# Shaping a nanobody against a bacterial DUF6429 protein

The target is a bacterial protein containing DUF6429, a domain of unknown function. Its site combines a leucine-rich helical surface with neighboring loops and strands that carry aromatic and charged side chains.

Target sequence: MPIDAAVLALLRLTLHDGRRAWKGFDWDIMDRLHRKGWITDPVGKAKSFAFTDEGLERSEQLLQQLFGKGDEPET

Starting nanobody: QWQLVESGGGLVQAGGSLRLSCTASGFTVSDFYLGWYRQTAGNEREWVAFIFIDGRTGYADSVEGRFTISRDNAKNTVYLQMNSLKPEDTAVYYCAAIRLDYYPLRMYLYWGQGTPVTVSS

Predicted complex (target, then binder):
């Protein structure tokens, strides 16, 4: 569970082009996230995948839950 | 005092190259996931590249093959080499550092102030 949460949060940090993210983590973890309905099928040659609508919402909520001191930009 | 400072932005012609630098003070970059993000007016900040603590790298689809992230731990600096620049690469580029603690699971995200890049046609 902690590993899946960490990976989902890191994947959210690689969000680009609306709902795409970098496909760079262990297959087992990526497959579990897919089975939970949060990301599209990670099978294939593409270096990215898409978040589902639920995946976008849950990854955002998870980032908010996980951030501690220093998570705001300096300005 | 904790800080990330970007440099190397500027005006460049399409097809050209720039190298962005981001130097950390107050912490050691080798302990962090490091990344570059970019933002255009009216849009959310978009991920460009990551380098993991173990050295693995990842790139947004639109920059794959053109941009390279690297790290120099001795200089406490992360770089973004941008080649074959296009007008759509025009943005303010931000350096980011991420620490992940596992027990309890927490993330800490630090940003620089940004360096503007303009690519003219």

Residues are numbered sequentially along each chain, not by an antibody scheme. At the start, the binder's third binding loop, CDR3, covers target Ala6, Leu10, Leu13, Leu66 and Phe67. CDR2 meets target Trp22 and Phe25, while the framework engages His16, Arg20 and Lys47. Every structure and outcome here comes from computational prediction, not measurement.

## 1. F50M and L109A

Honestly, the F50M/L109A mutant looks like a predicted improvement, and both mutations carry forward. In CDR2, Met50 keeps the phenylalanine's contact with target Thr14 but lets go of Leu13. In CDR3, Ala109 still reaches target Phe67. Less bulk may let the surfaces settle together, though neither mutation can take the credit alone.

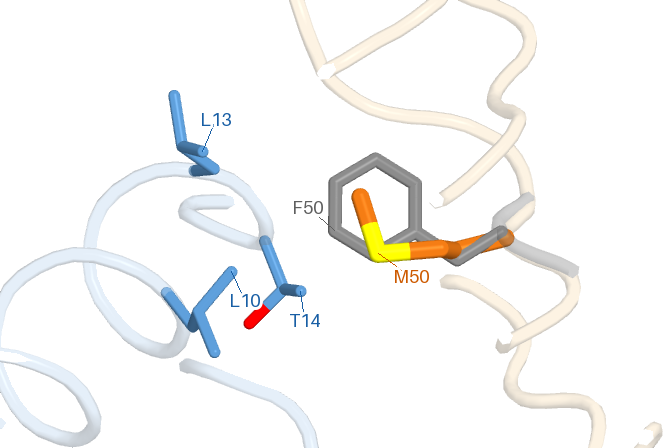
F50M near target Leu10, Leu13 and Thr14, with the old side chain gray, the new one orange and the target's residues blue. Throughout, dashed lines are the polar contacts of just the one model drawn; the description keeps to bonds found in a majority of the models.

## 2. L105M and R106L

With L105M and R106L, the binder is predicted to bind about as well as before, so neither is kept. Binder Met105 adds target Met1 and Ala6 to its Leu66 contact, while position 106 stays peripheral. Contacts lost by binder Met50, Leu100 and Tyr110 may cancel the gain.

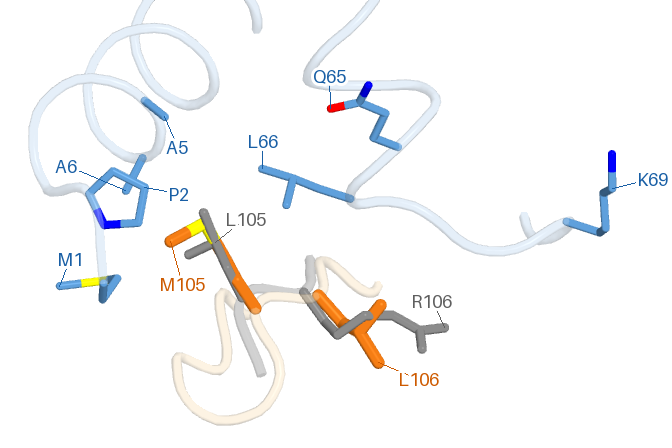
L105M and R106L near target Met1, Ala6, Gln65 and Leu66.

## 3. I98L

Relative to the best design so far, I98L makes a poorer predicted binder. Either side chain rests against target Leu13, so the contacts don't explain the drop. Isoleucine's branch near the backbone may suit this CDR3 position better.

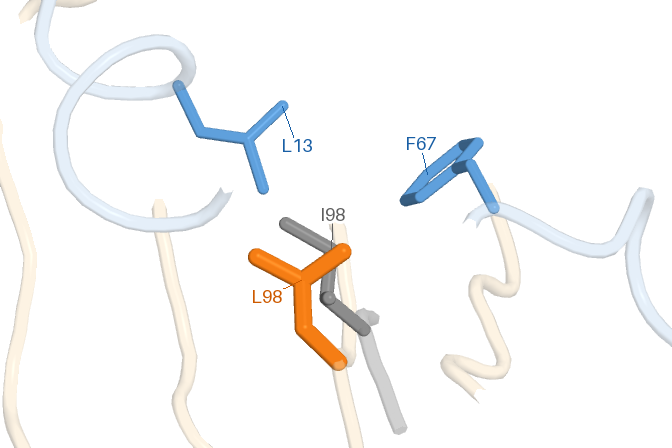
I98L beside target Leu13 and Phe67.

## 4. Y33H, G58V and L105Y

In the Y33H/G58V/L105Y variant, the modelled interaction is greatly weakened, and the binder cannot be placed reliably. Previously, Tyr33 in CDR1 met target Leu10, Gly58 in CDR2 grazed target Trp22, and Leu105 met target Leu66. Any of the changes could be responsible.

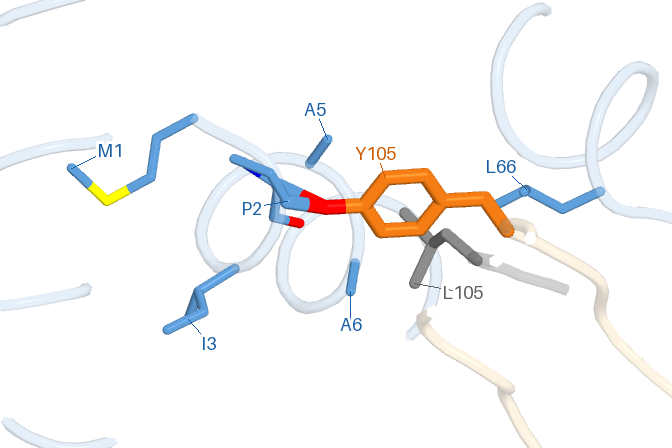
L105Y near target Met1, Ala6 and Leu66.

## 5. Y103G and A109L

The Y103G/A109L mutant looks like a step backward in the prediction. Binder position 103 has no lasting target contact either way, and the restored Leu109 meets target Phe67 just as alanine does. A looser CDR3 or extra bulk could be the cost, but the contacts don't say.

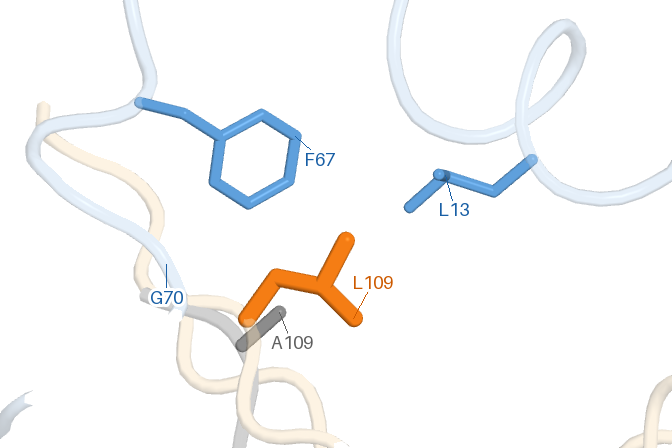
A109L near target Leu13, Phe67 and Gly70.

## 6. Y59F, I98L and Y108L

Together, Y59F, I98L and Y108L are expected to make the nanobody bind worse. Binder Leu108 gives up the tyrosine's packing against target Glu72 and Pro73, while positions 59 and 98 keep their partners. Since I98L is unfavorable alone, the missing ring need not be the cause.

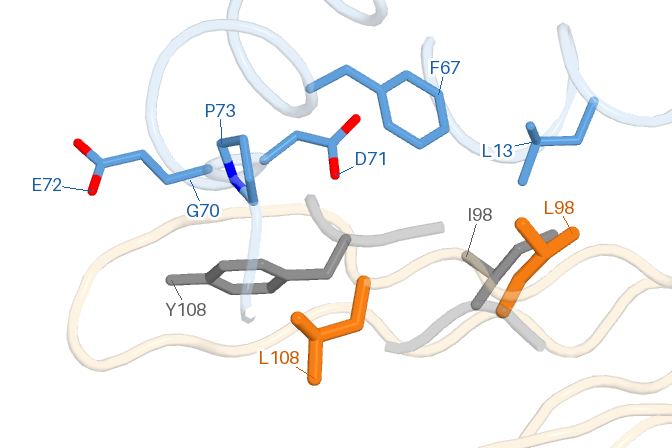
Y108L and I98L with target Leu13, Phe67, Glu72 and Pro73.

## 7. P104S

Compared with the best design so far, P104S gives a weaker predicted binder. Neither residue holds on to the target, yet binder Leu100 loses target Ala6, and binder Leu105 trades target Leu66 for Met1. Proline restricts the backbone, so it probably helps position its CDR3 neighbors.

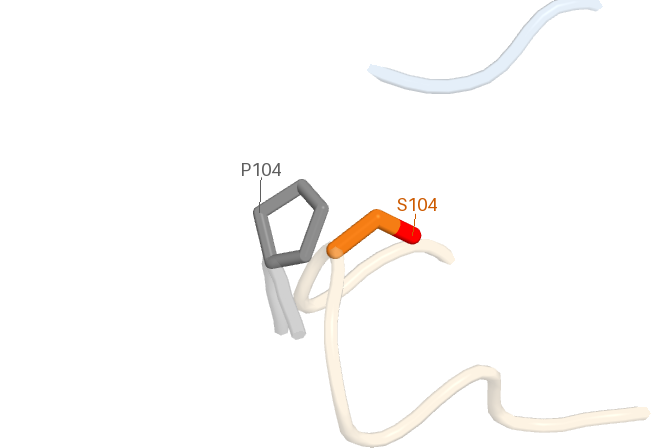
P104S, with no target residue close enough to draw.

## 8. L100K, L105F and R106A

In the L100K/L105F/R106A variant, predicted binding falls sharply, leaving no trustworthy arrangement of the complex. The replaced leucines had covered target Ala6 and Leu66. A charged lysine on this nonpolar surface is one suspect, and a bulky phenylalanine is another.

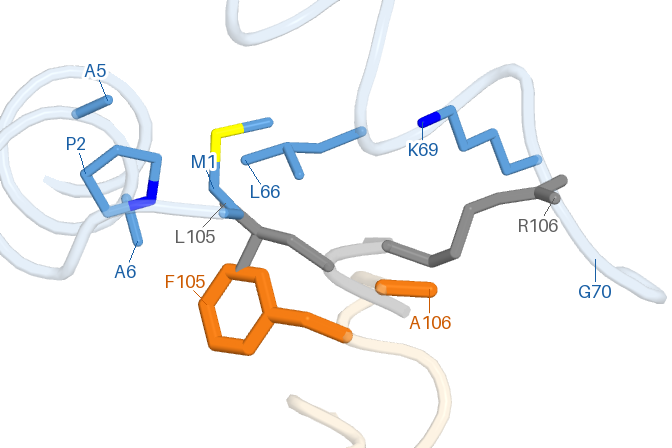
L105F and R106A near target Met1, Ala6, Leu66 and Lys69.

## 9. Y59V, L100W and Y110K

Honestly, the Y59V/L100W/Y110K mutant looks like a computed setback. Binder position 100 moves from target Ala6 to Leu10, possibly displacing binder Tyr33, which loses that contact. Binder Lys110 also gives up target Pro73, and Val59 no longer brushes target Trp22.

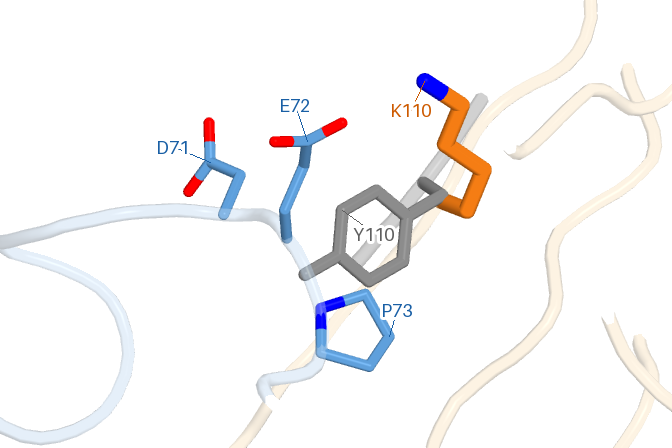
Y110K near target Asp71, Glu72 and Pro73.

## 10. F52V, G58I and R99I

F52V, G58I and R99I make the nanobody bind far worse in the prediction, with its placement uncertain. Binder Phe52 had nestled against target Trp22 and Phe25, and Arg99 had hydrogen-bonded to the backbone of target Glu74. Valine offers less surface, isoleucine's side chain cannot make that bond, and bulk at 58 may add crowding.

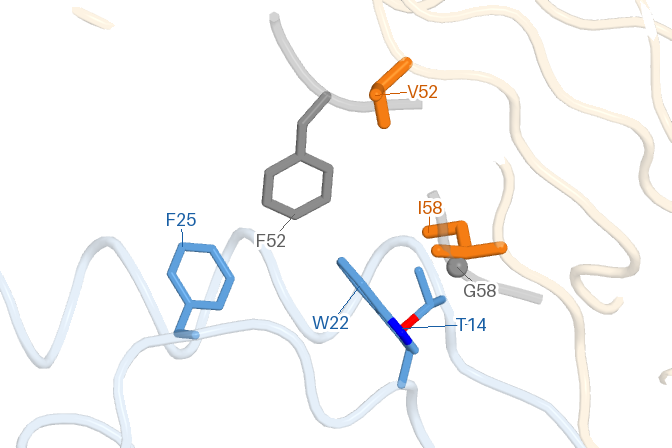
F52V and G58I near target Thr14, Trp22 and Phe25.

## 11. Y59R and Y108P

Relative to the best design so far, Y59R and Y108P yield a poorer modelled binder. Binder Pro108 only skims the target around Leu66, whereas tyrosine lay against Glu72 and Pro73. Binder Arg59 finds no steady partner. Lost aromatic packing is again plausible but not isolated.

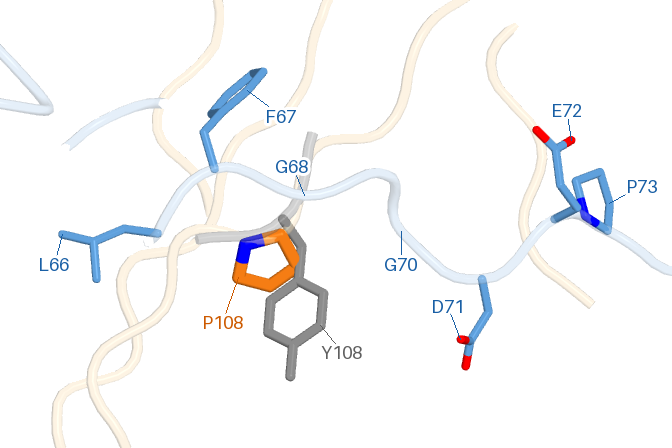
Y108P near target Leu66, Gly70, Glu72 and Pro73.

## 12. M50F, R106Y and A109L

In the M50F/R106Y/A109L variant, the computed interaction is weakened. This undoes design 1's mutations beside target Thr14 and Phe67 and adds a ring near Leu66. The result fits a preference for the smaller residues, but the complex is too uncertain to show new contacts.

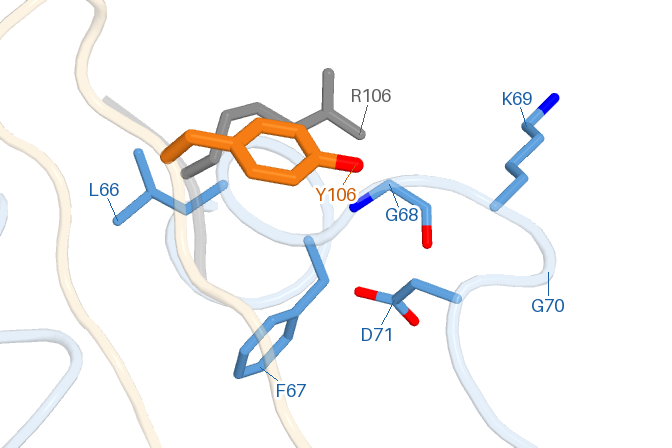
R106Y near target Leu66, Phe67 and Lys69.

## 13. L105P

The L105P mutant looks like a predicted step forward, and it becomes the best design so far. Binder position 105 leaves target Leu66 for Met1. Binder Leu100 and Tyr102 also gain Met1, and Leu100 adds target Leu10. Earlier designs reach Met1 from position 105 without improving, so the benefit more likely comes from proline shaping the loop.

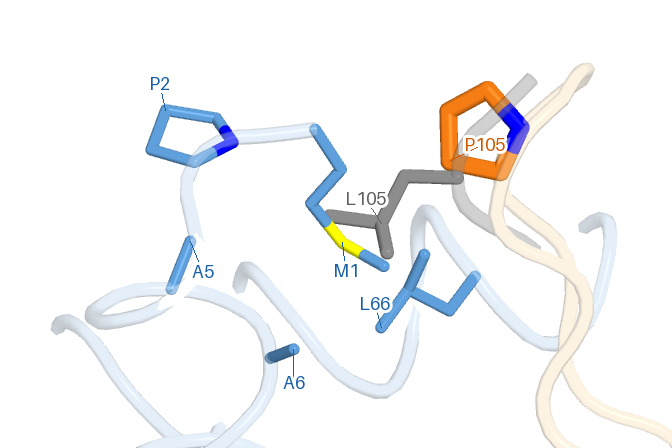
L105P near target Met1, Ala6 and Leu66.

## 14. R56G, P105L and A109L

With R56G, P105L and A109L, the nanobody is predicted to bind much worse. Binder Gly56 loses arginine's hydrogen bond to the backbone of target Gly24. The binder also shifts, with Leu105 back on target Leu66 and both Leu100 and Tyr102 off target Met1. The lost bond and the reversions may all contribute.

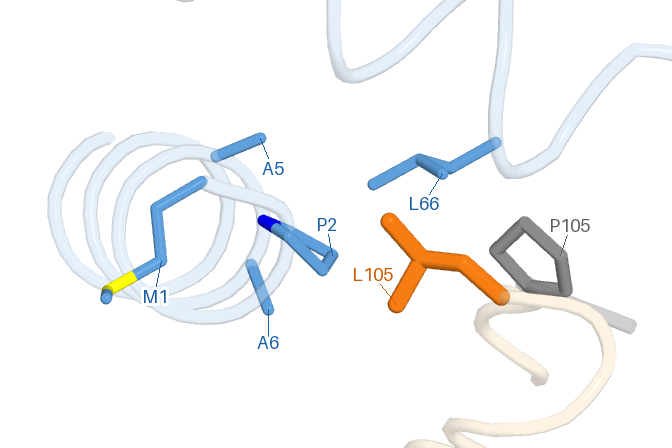
P105L near target Met1, Ala6 and Leu66.

## 15. G58F, L100V and M107E

Against the best design so far, G58F, L100V and M107E make a far poorer predicted binder, with no dependable placement. Binder Met107 had sat among target Ala9, Leu10, Leu13, Leu63, Leu66 and Phe67, where burying glutamate's charge should be costly. Shortening Leu100 or enlarging Gly58 could also hurt.

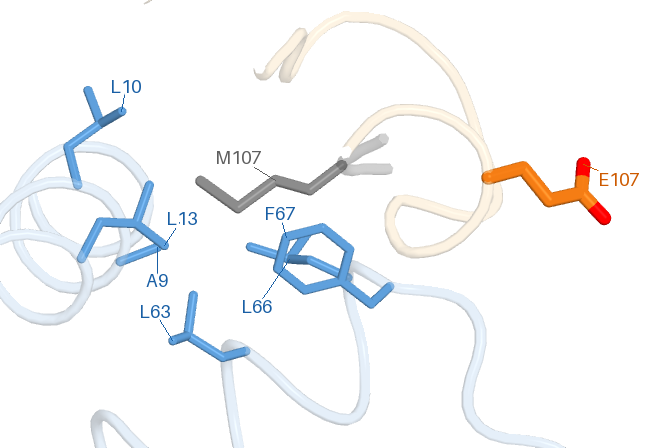
M107E, laid onto the earlier design's pose, among target Leu10, Leu13, Leu63, Leu66 and Phe67.

## 16. D101L, R106Y and M107Y

In the D101L/R106Y/M107Y variant, the modelled interaction is much weaker and its geometry unresolved. Binder Asp101 and Arg106 had only grazed the target, so suspicion falls on position 107. A rigid tyrosine may not fit the pocket that flexible methionine fills.

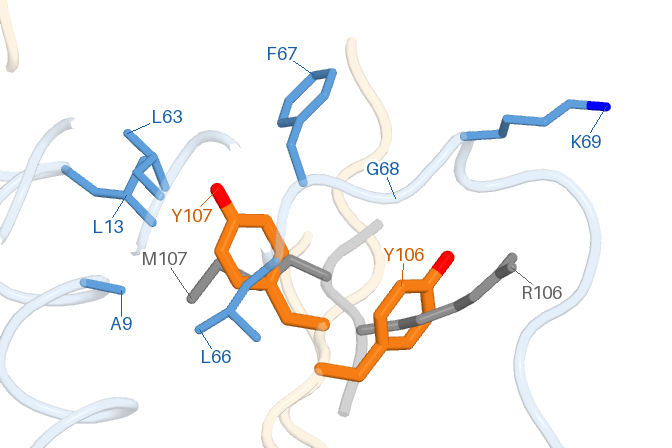
M107Y and R106Y near target Leu13, Leu63, Leu66 and Phe67.

## 17. Y33I, L34N and Y102R

Honestly, the Y33I/L34N/Y102R mutant looks like a predicted improvement, and all three mutations are kept. Binder Arg102 retains tyrosine's contacts with target Met1 and Ala6, adds Ile3, and hydrogen-bonds to Met1's backbone through both its own backbone and its side chain. In CDR1, Ile33 loosens its contact with target Leu10, and position 34 stays out of the interface. Arg102 offers the most visible explanation, but it is not tested alone.

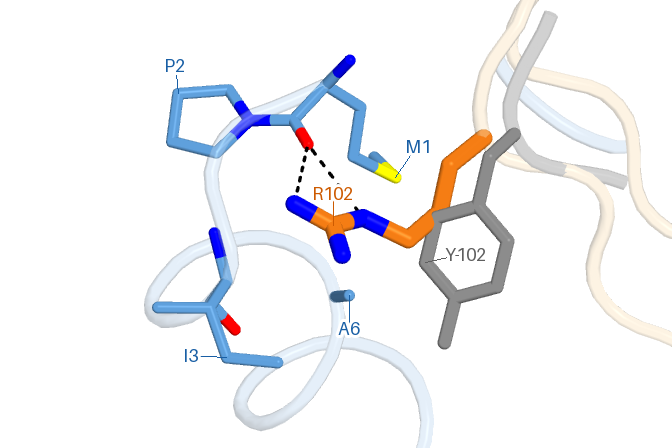
Y102R beside target Met1, Pro2, Ile3 and Ala6.

## What this target wants

Design 17 is the best overall, carrying Y33I, L34N, F50M, Y102R, L105P and L109A. It is predicted to bind far better than the start, with moderate confidence in the modelled interface.

Final nanobody: QWQLVESGGGLVQAGGSLRLSCTASGFTVSDFINGWYRQTAGNEREWVAMIFIDGRTGYADSVEGRFTISRDNAKNTVYLQMNSLKPEDTAVYYCAAIRLDRYPPRMYAYWGQGTPVTVSS

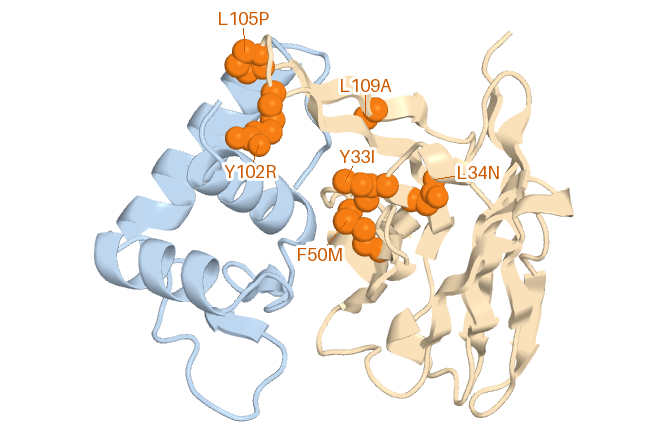
The final complex, with the target pale blue, the binder pale orange and the side chains that differ from the start as orange spheres.

The predictions favor nonpolar, nonaromatic CDR3 side chains on the target's helices: Ile98 on Leu13, Leu100 on Ala6, Leu10 and Leu66, Met107 in the leucine-lined pocket, and a small Ala109 on Phe67. Prolines at binder positions 104 and 105 appear to shape that loop, and a long hydrogen-bond donor at 102 seems to suit the target's N-terminus.

Elsewhere, the best design keeps aromatic Phe52 against target Trp22 and Phe25, and Arg56 bonded to target Gly24. Its framework supplies Tyr37 bonded to target Leu13, Trp47 against target Thr14, His16 and Trp22, and salt bridges from Asp61 and Glu64 to target Arg20 and Lys47. Those framework positions are never varied.

The predictions argue most directly against I98L and P104S, each tested alone. Combined mutations also suggest avoiding charge or large rings at binder positions 100 and 107, aromatics at 105, bulk at 58 and 109, and the loss of Tyr108.